A glutamate at the end of a helix sits where both chains of an antibody meet its target, a polymerase nucleotidyl transferase domain-containing protein. Around it lie nonpolar side chains, acidic loops and a second helix. All structures and binding outcomes here come from computation, and none has been measured.

Target sequence: MDKEGLRQFKGEVSKGHDISKLILFGSTARGRYNKESDVDLILVGNEFKDKSILKRPVDFYLEWNLDMPVDFICFTPEEFEEKSKHIGIVSEALKEGIEI

Starting antibody Fv: VH: EVQLQESGPSLVKPSQTLSLTCSVTGDSISTGVWSWIRKFPGNKLEYMGYIIHNDITDYHPSLKSRISITRDTSKNQHYLQLSSVTTEDTATYYCANLPKGYWGEGTLVTVSA VL: DIVLTQSPATLSVTPGDSVSLSCRASQSIGRFLHWYQQKSHESPRLLIKYADTRMSGIPSRFSGSGSGTDFTLSINSVETEDFGMYFCQQSKQAPVTFGGGTKLEIK

Folding the sequences together gives this model.
């Protein structure tokens, strides 16, 4: 996994997007990576508040230049906090994920 | 070195569907963001849309009813279809990966009766 | 849509002159502004990414600056190979948009 590339991606998108967290999770957070491994990323930020689930990741795909398939899962801080209280992808990411 | 090459007809009649192929060498289209952009007479550039893995697309709102971007990873190609063309669709069409700075050579498509 | 307005539309200069090209965004785009060069019968070439980051292989006479809504591409001591069109492009918000371009031509 190119963690330096992810750090650069976070740095660039944070310069103009209201993003407070970027969390790598799923199998890529736990193991080996190859070009065909999906990169599962949670993005947390206030700018998602007024966007539908399908539209939230679009602007971030515009900046994606790493050689891995990426899936963005986007939450507001309030949604992230609420989902962290229940069994699901957020609680799993908090246990096993890597905050970038 | 990565190369993108557009191919397809140079002349299309109004009301037909414009179909173009982008052939990519030196990189895999199974990752990344693969886009179509067109340049009108007068040098105006218009972003048309993209496709990524799992065939997820996003299209310019003005084209959403007429555009389809698809891909075939086994051939390392992605495709543009634009239906119901008019003379206003005459442009040079480029395929691109904008985050990486890759552009094809462009192909002029003229829509004329 | 975010509108990018480039000025001037045309710059006529002699090789050796230094020039600045302007791009203004209709709303703040942070640093998500990129500069391209396009010569006749060629595809666009990415010069500057994220307002000020020069791409590998781009001569040091090209530089970019700005953030928010106002951006500048500077060419210090224009060379004959630099003549052509220059476009700005924003990636802050879909749909991606381009400026109308500045033509750099020989006086």
């Amino acid at each position: 996994m190119d963690k330096e590339g992810l750090r650069q991606f976070k740095g660039e998108v944070s310069k103009g997007h209201d993003i407070s967290k970027l969390i790598l999770f799923g199998s890529t957070a736990r193991g080996r990576y190859n070009k065909e491994s999906d990169v599962d990323l949670i993005l947390v930020g206030n700018e998602f508040k007024d966007k539908s689930i399908l539209k939230r990741p679009v602007d971030f795909y515009l900046e994606w230049n790493l050689d891995m398939p990426v899936d963005f899962i986007c939450f507001t801080p309030e949604e992230f906090e609420e989902k962290s209280k229940h069994i699901g992808i957020v609680s799993e990411a908090l246990k096993e994920g890597i905050e970038i | 070195e990565v190369q993108l090459q557009e191919s397809g007809p140079s002349l299309v009649k109004p009301s037909q569907t414009l179909s173009l192929t982008c052939s990519v060498t030196g990189d895999s289209i199974s990752t990344g963001v693969w886009s179509w952009i067109r340049k009108f007479p007068g040098n105006k550039l218009e972003y048309m849309g993209y496709i990524i893995h799992n065939d997820i697309t996003d299209y310019h709102p003005s084209l959403k009813s007429r555009i389809s971007i698809t891909r075939d990873t086994s051939k390392n190609q992605h495709y543009l279809q634009l239906s119901s063309v008019t003379t206003e669709d005459t442009a040079t069409y480029y395929c691109a990966n904008l985050p990486k700075g890759y552009w094809g050579e462009g192909t002029l498509v003229t829509v004329s009766a | 849509d975010i509108v990018l307005t480039q000025s001037p539309a045309t710059l006529s200069v002699t090789p050796g002159d230094s020039v600045s090209l302007s791009c203004r965004a209709s709303q703040s785009i942070g640093r998500f502004l990129h500069w391209y060069q396009q010569k006749s019968h060629e595809s666009p070439r990415l010069l500057i990414k994220y307002a000020d980051t020069r791409m590998s292989g781009i001569p040091s006479r090209f530089s970019g600056s700005g953030s928010g809504t106002d951006f500048t591409l500077s060419i210090n001591s224009v060379e004959t190979e630099d003549f052509g069109m220059y476009f700005c492009q924003q990636s802050k918000q879909a749909p991606v948009t381009f400026g109308g371009g500045t033509k750099l031509e020989i006086k």

Antibody residues are marked HC (heavy chain) or LC (light chain), and unmarked residues belong to the target. Numbering is sequential along each chain. The starting design is the first running best.

## Trial 1: HC K100L

HC Lys100, in CDR-H3, rests against Asn65 and forms a salt bridge with Asp67. How does leucine fare here?

Prediction: A large loss, and the complex can no longer be modelled with confidence. Leucine cannot pair with Asp67, so a positive charge probably matters beside this acidic loop.

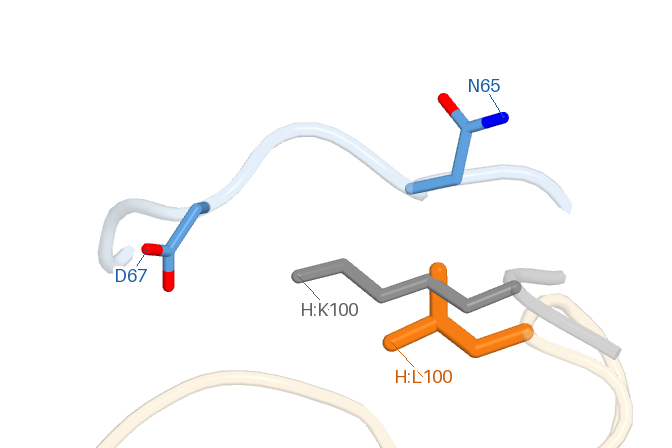
HC K100L near Asn65 and Asp67, with the old side chain gray, the new one orange and target residues blue. Each close-up shows one of several predicted models, with close polar atoms joined by dashes; the text goes by what most predictions agree on, which may be fewer bonds.

## Trial 2: HC T31I

HC Thr31, in CDR-H1, lies against Asp67, Met68 and Pro69. What does the more hydrophobic isoleucine do?

Prediction: Essentially no change. Isoleucine touches the same residues, and its extra nonpolar surface seems to add little.

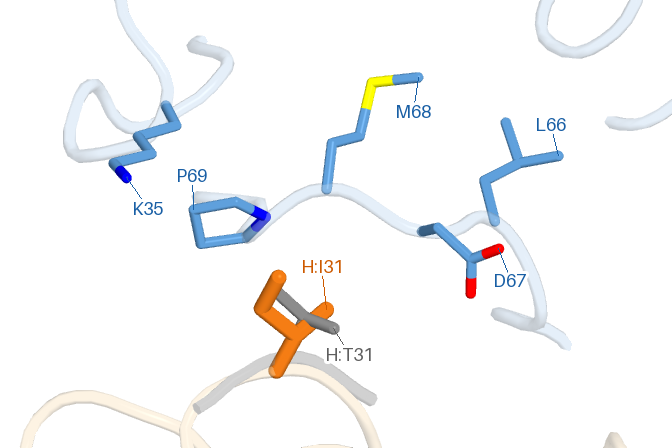
HC T31I with Asp67, Met68 and Pro69.

## Trial 3: HC I52V

HC Ile52, in CDR-H2, contacts Tyr61. What follows from shortening it to valine?

Prediction: The mutation outperforms in silico and becomes the running best. Valine keeps the Tyr61 contact, and HC Tyr50 gains a hydrogen bond to the Val58 backbone. The smaller side chain may let the antibody settle closer to the helix.

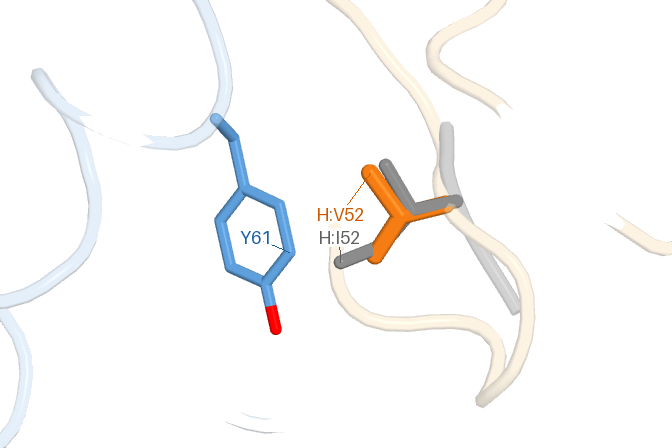
HC I52V beside Tyr61.

## Trial 4: HC-independent mutation LC T53E

LC Thr53, in CDR-L2, makes no lasting contact with the target. How does a glutamate affect the complex?

Prediction: It is predicted to destabilize the complex. The glutamate forms a salt bridge with Lys15 but also lies near Glu12. Repulsion between the acids, plus the cost of shedding water, may outweigh the new pairing.

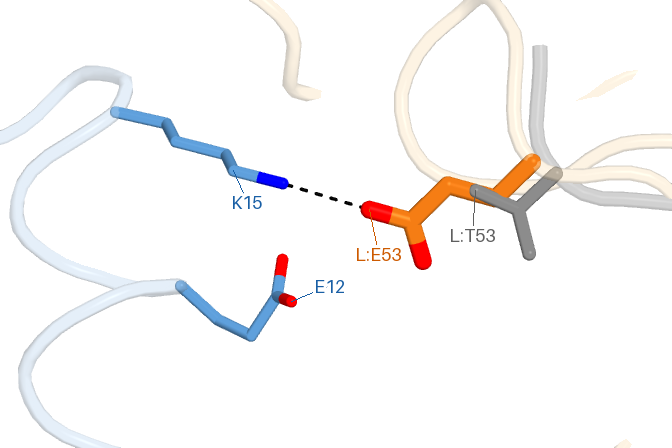
LC T53E with Glu12 and Lys15.

## Trial 5: HC H53Q

HC His53, in CDR-H2, sits against Pro69 and Val70 and hydrogen-bonds to the Val70 backbone and to Asp71. How does glutamine compare?

Prediction: Glutamine underperforms in silico. It reproduces these contacts, but the hydrogen bond from HC Tyr50 to Val58 disappears. The rigid histidine ring may hold the loop in a better position than a flexible amide does.

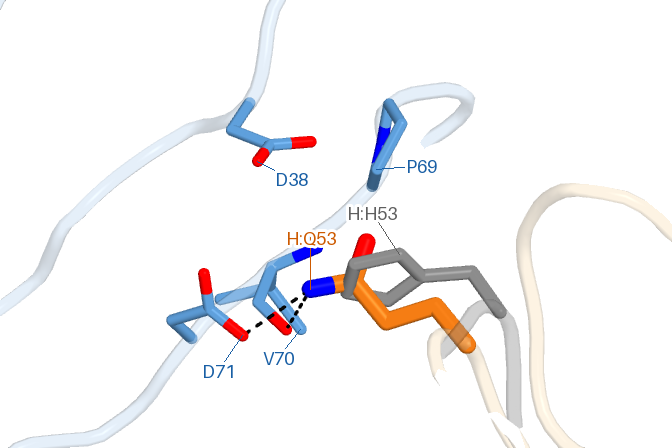
HC H53Q with Pro69, Val70 and Asp71.

## Trial 6: LC R31Y

LC Arg31, in CDR-L1, only grazes Lys15, which is also positively charged. What happens with tyrosine?

Prediction: The design is level with the running best. Tyrosine lies against Lys15 and removes the like charge, but this marginal contact apparently carries little weight.

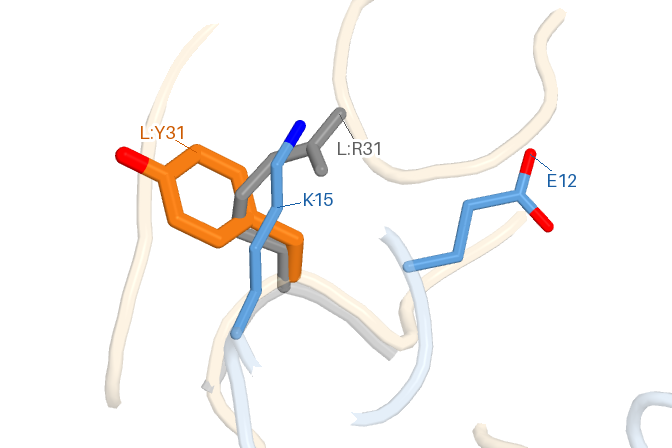
LC R31Y near Glu12 and Lys15.

## Trial 7: LC Y50N

LC Tyr50, in CDR-L2, leans on Glu12 and hydrogen-bonds to Glu63. What is the effect of the smaller asparagine?

Prediction: No appreciable difference. Asparagine gives up the bond to Glu63 and makes one to Glu12, so one polar contact may compensate for the other.

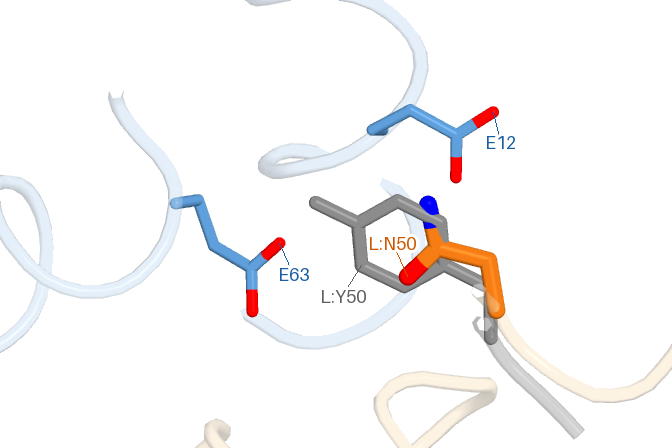
LC Y50N with Glu12 and Glu63.

## Trial 8: HC P99D

HC Pro99, in CDR-H3, nestles against Glu63, Trp64 and Asn65. How does aspartate do in its place?

Prediction: It is predicted to destabilize the complex severely, leaving no reliable binding arrangement. Aspartate would bring a negative charge toward Glu63 and remove the ring that restrains the loop. Either could be responsible.

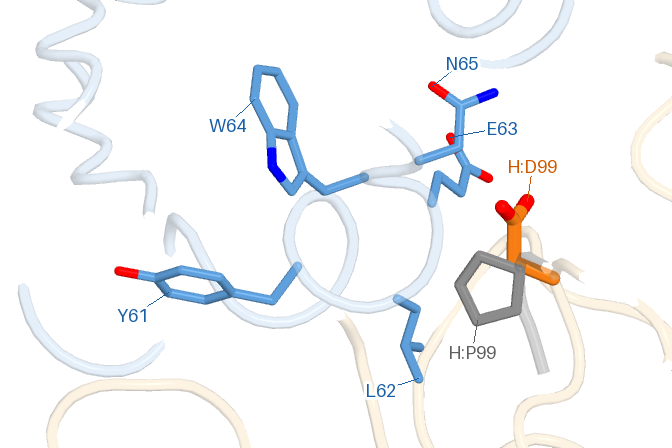
HC P99D with Glu63, Trp64 and Asn65.

## Trial 9: LC S91F

LC Ser91, in CDR-L3, hydrogen-bonds to Glu63. What does phenylalanine bring?

Prediction: A large loss. The ring presses against Glu63 without the hydrogen bond, and LC Phe32 loses its own contact with that residue. A bulky nonpolar group probably crowds the carboxylate while depriving it of a partner.

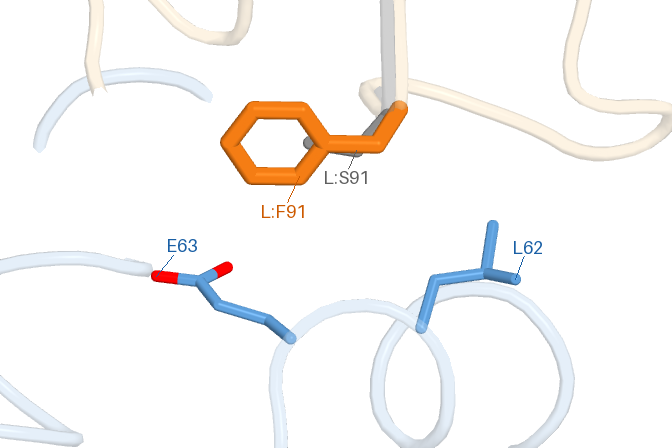
LC S91F with Leu62 and Glu63.

## Trial 10: LC R31Q

The running best still has LC Arg31, at the fringe of Lys15. What comes of a neutral, polar glutamine?

Prediction: The design neither gains nor loses noticeably. Its backbone at this position hydrogen-bonds to that of Lys15, LC Tyr50 reaches Lys15, and HC Ile56 meets Tyr61. These added contacts bring no computed benefit, and the position appears tolerant, as it did with tyrosine.

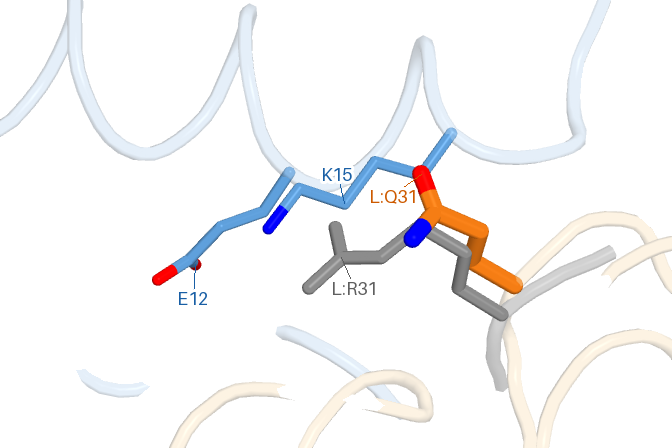
LC R31Q near Glu12 and Lys15.

## Trial 11: LC K49Y

LC Lys49 is a framework residue that just brushes Asn65. How does the design respond to tyrosine?

Prediction: It underperforms badly in silico, with no dependable model of the complex. So faint an original contact does not explain this. The lysine may offset nearby acidic residues, or the ring may disturb neighbouring antibody loops.

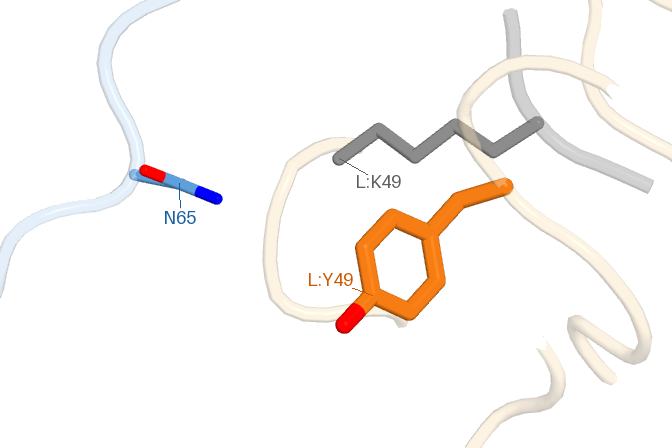
LC K49Y near Asn65.

## Trial 12: HC I56L

HC Ile56, in CDR-H2, is only just in reach of Tyr61. What does its isomer leucine do?

Prediction: The result is about even. Leucine makes fuller contact with Tyr61, but apparently too little to matter, and the running best keeps isoleucine.

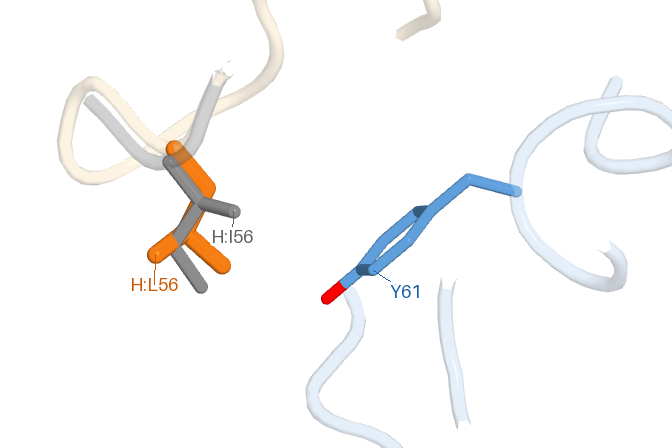
HC I56L beside Tyr61.

## Trial 13: HC D58Y

HC Asp58, in CDR-H2, forms a salt bridge with Lys55 and touches the target's Val58. How does tyrosine fare?

Prediction: A gain, and the mutation joins HC I52V in the running best. The salt bridge goes, while the contact with Val58 stays. An aromatic ring probably suits that nonpolar neighbour better than a carboxylate, and an exposed salt bridge is often worth little.

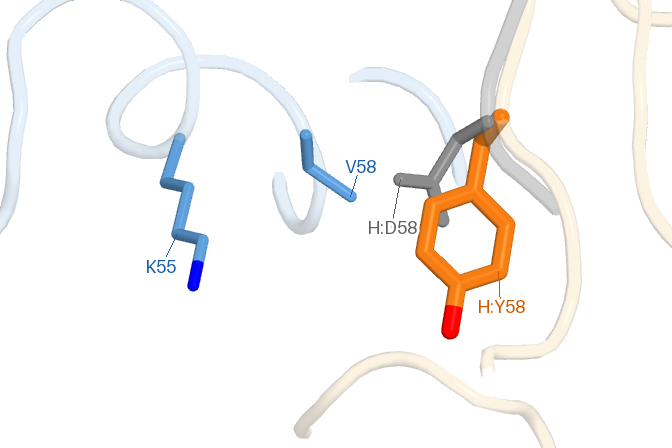
HC D58Y with Lys55 and Val58.

## Trial 14: LC F32L

LC Phe32, in CDR-L1, touches Glu12, Val13, Gly16, His17 and Glu63. What happens when leucine replaces the ring?

Prediction: The mutation is predicted to stabilize the complex and is carried forward. Leucine contacts just Lys15 and Gly16, but LC Arg31 gains a backbone-to-backbone hydrogen bond with Lys15, and LC Tyr50 now rests against that lysine. Less bulk may allow a more comfortable fit. Similar Lys15 contacts appeared with LC R31Q without benefit, so they are unlikely to be the whole explanation.

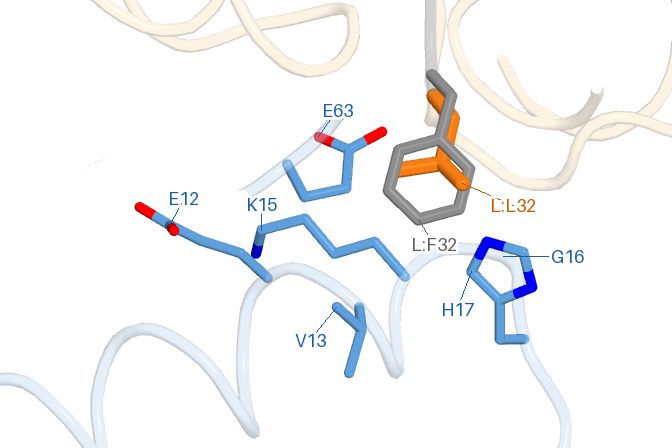
LC F32L with Glu12, Val13, Lys15, Gly16, His17 and Glu63.

## Trial 15: HC T31R

HC Thr31 still lies against Asp67, Met68 and Pro69. What does a positively charged arginine do here?

Prediction: The design matches the running best, which keeps threonine. Arginine retains these contacts, forms no salt bridge with Asp67 and comes near the like charge of Lys35. Together with the isoleucine result, this suggests that the position accepts quite different side chains.

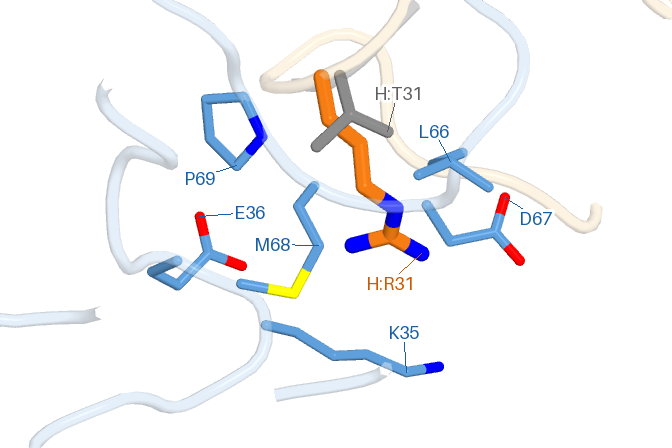
HC T31R with Lys35, Asp67, Met68 and Pro69.

## The overall best

The best design combines HC I52V/D58Y with LC F32L. It far outperforms the starting design in silico, and its interface is modelled with confidence.

Final sequences: VH: EVQLQESGPSLVKPSQTLSLTCSVTGDSISTGVWSWIRKFPGNKLEYMGYIVHNDITYYHPSLKSRISITRDTSKNQHYLQLSSVTTEDTATYYCANLPKGYWGEGTLVTVSA VL: DIVLTQSPATLSVTPGDSVSLSCRASQSIGRLLHWYQQKSHESPRLLIKYADTRMSGIPSRFSGSGSGTDFTLSINSVETEDFGMYFCQQSKQAPVTFGGGTKLEIK

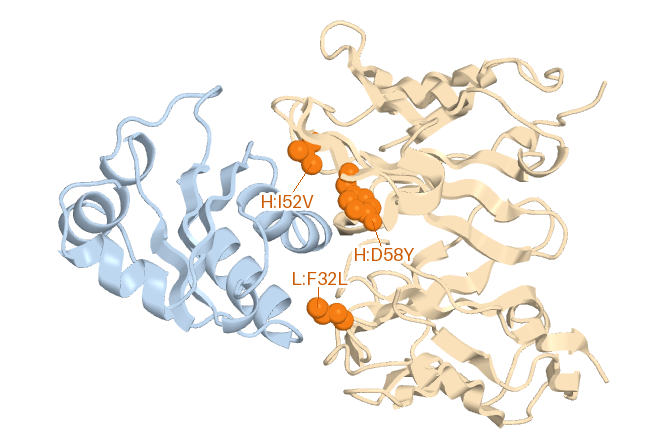
The final complex, with the target pale blue, the antibody pale orange and the side chains that differ from the start as orange spheres.

## What this target wants from a binder

Along the helix bearing Val58, Tyr61 and Leu62, the predictions favor nonpolar and aromatic side chains of the right size: a compact valine at HC 52 and tyrosine at HC 58, alongside HC Tyr50. Near Lys15 and Gly16, they favor leucine over phenylalanine at LC 32.

The acidic stretch from Glu63 to Asp71 appears to need specific partners. The predictions favor a small hydrogen-bonding residue at LC 91 for Glu63, proline at HC 99, a positive charge at HC 100 for Asp67, and histidine at HC 53 for Val70 and Asp71. Lysine is also preferred to tyrosine at LC 49, despite its slight contact. HC 31, HC 56, LC 31 and LC 50 tolerate the substitutions tried, with no predicted gain.

The predictions argue against adding acids near Glu12 or Glu63, crowding Glu63 with a nonpolar ring, and removing the charge that faces Asp67. They also caution against judging a mutation by its contacts alone, since a design can gain a salt bridge and do worse, or lose one and do better.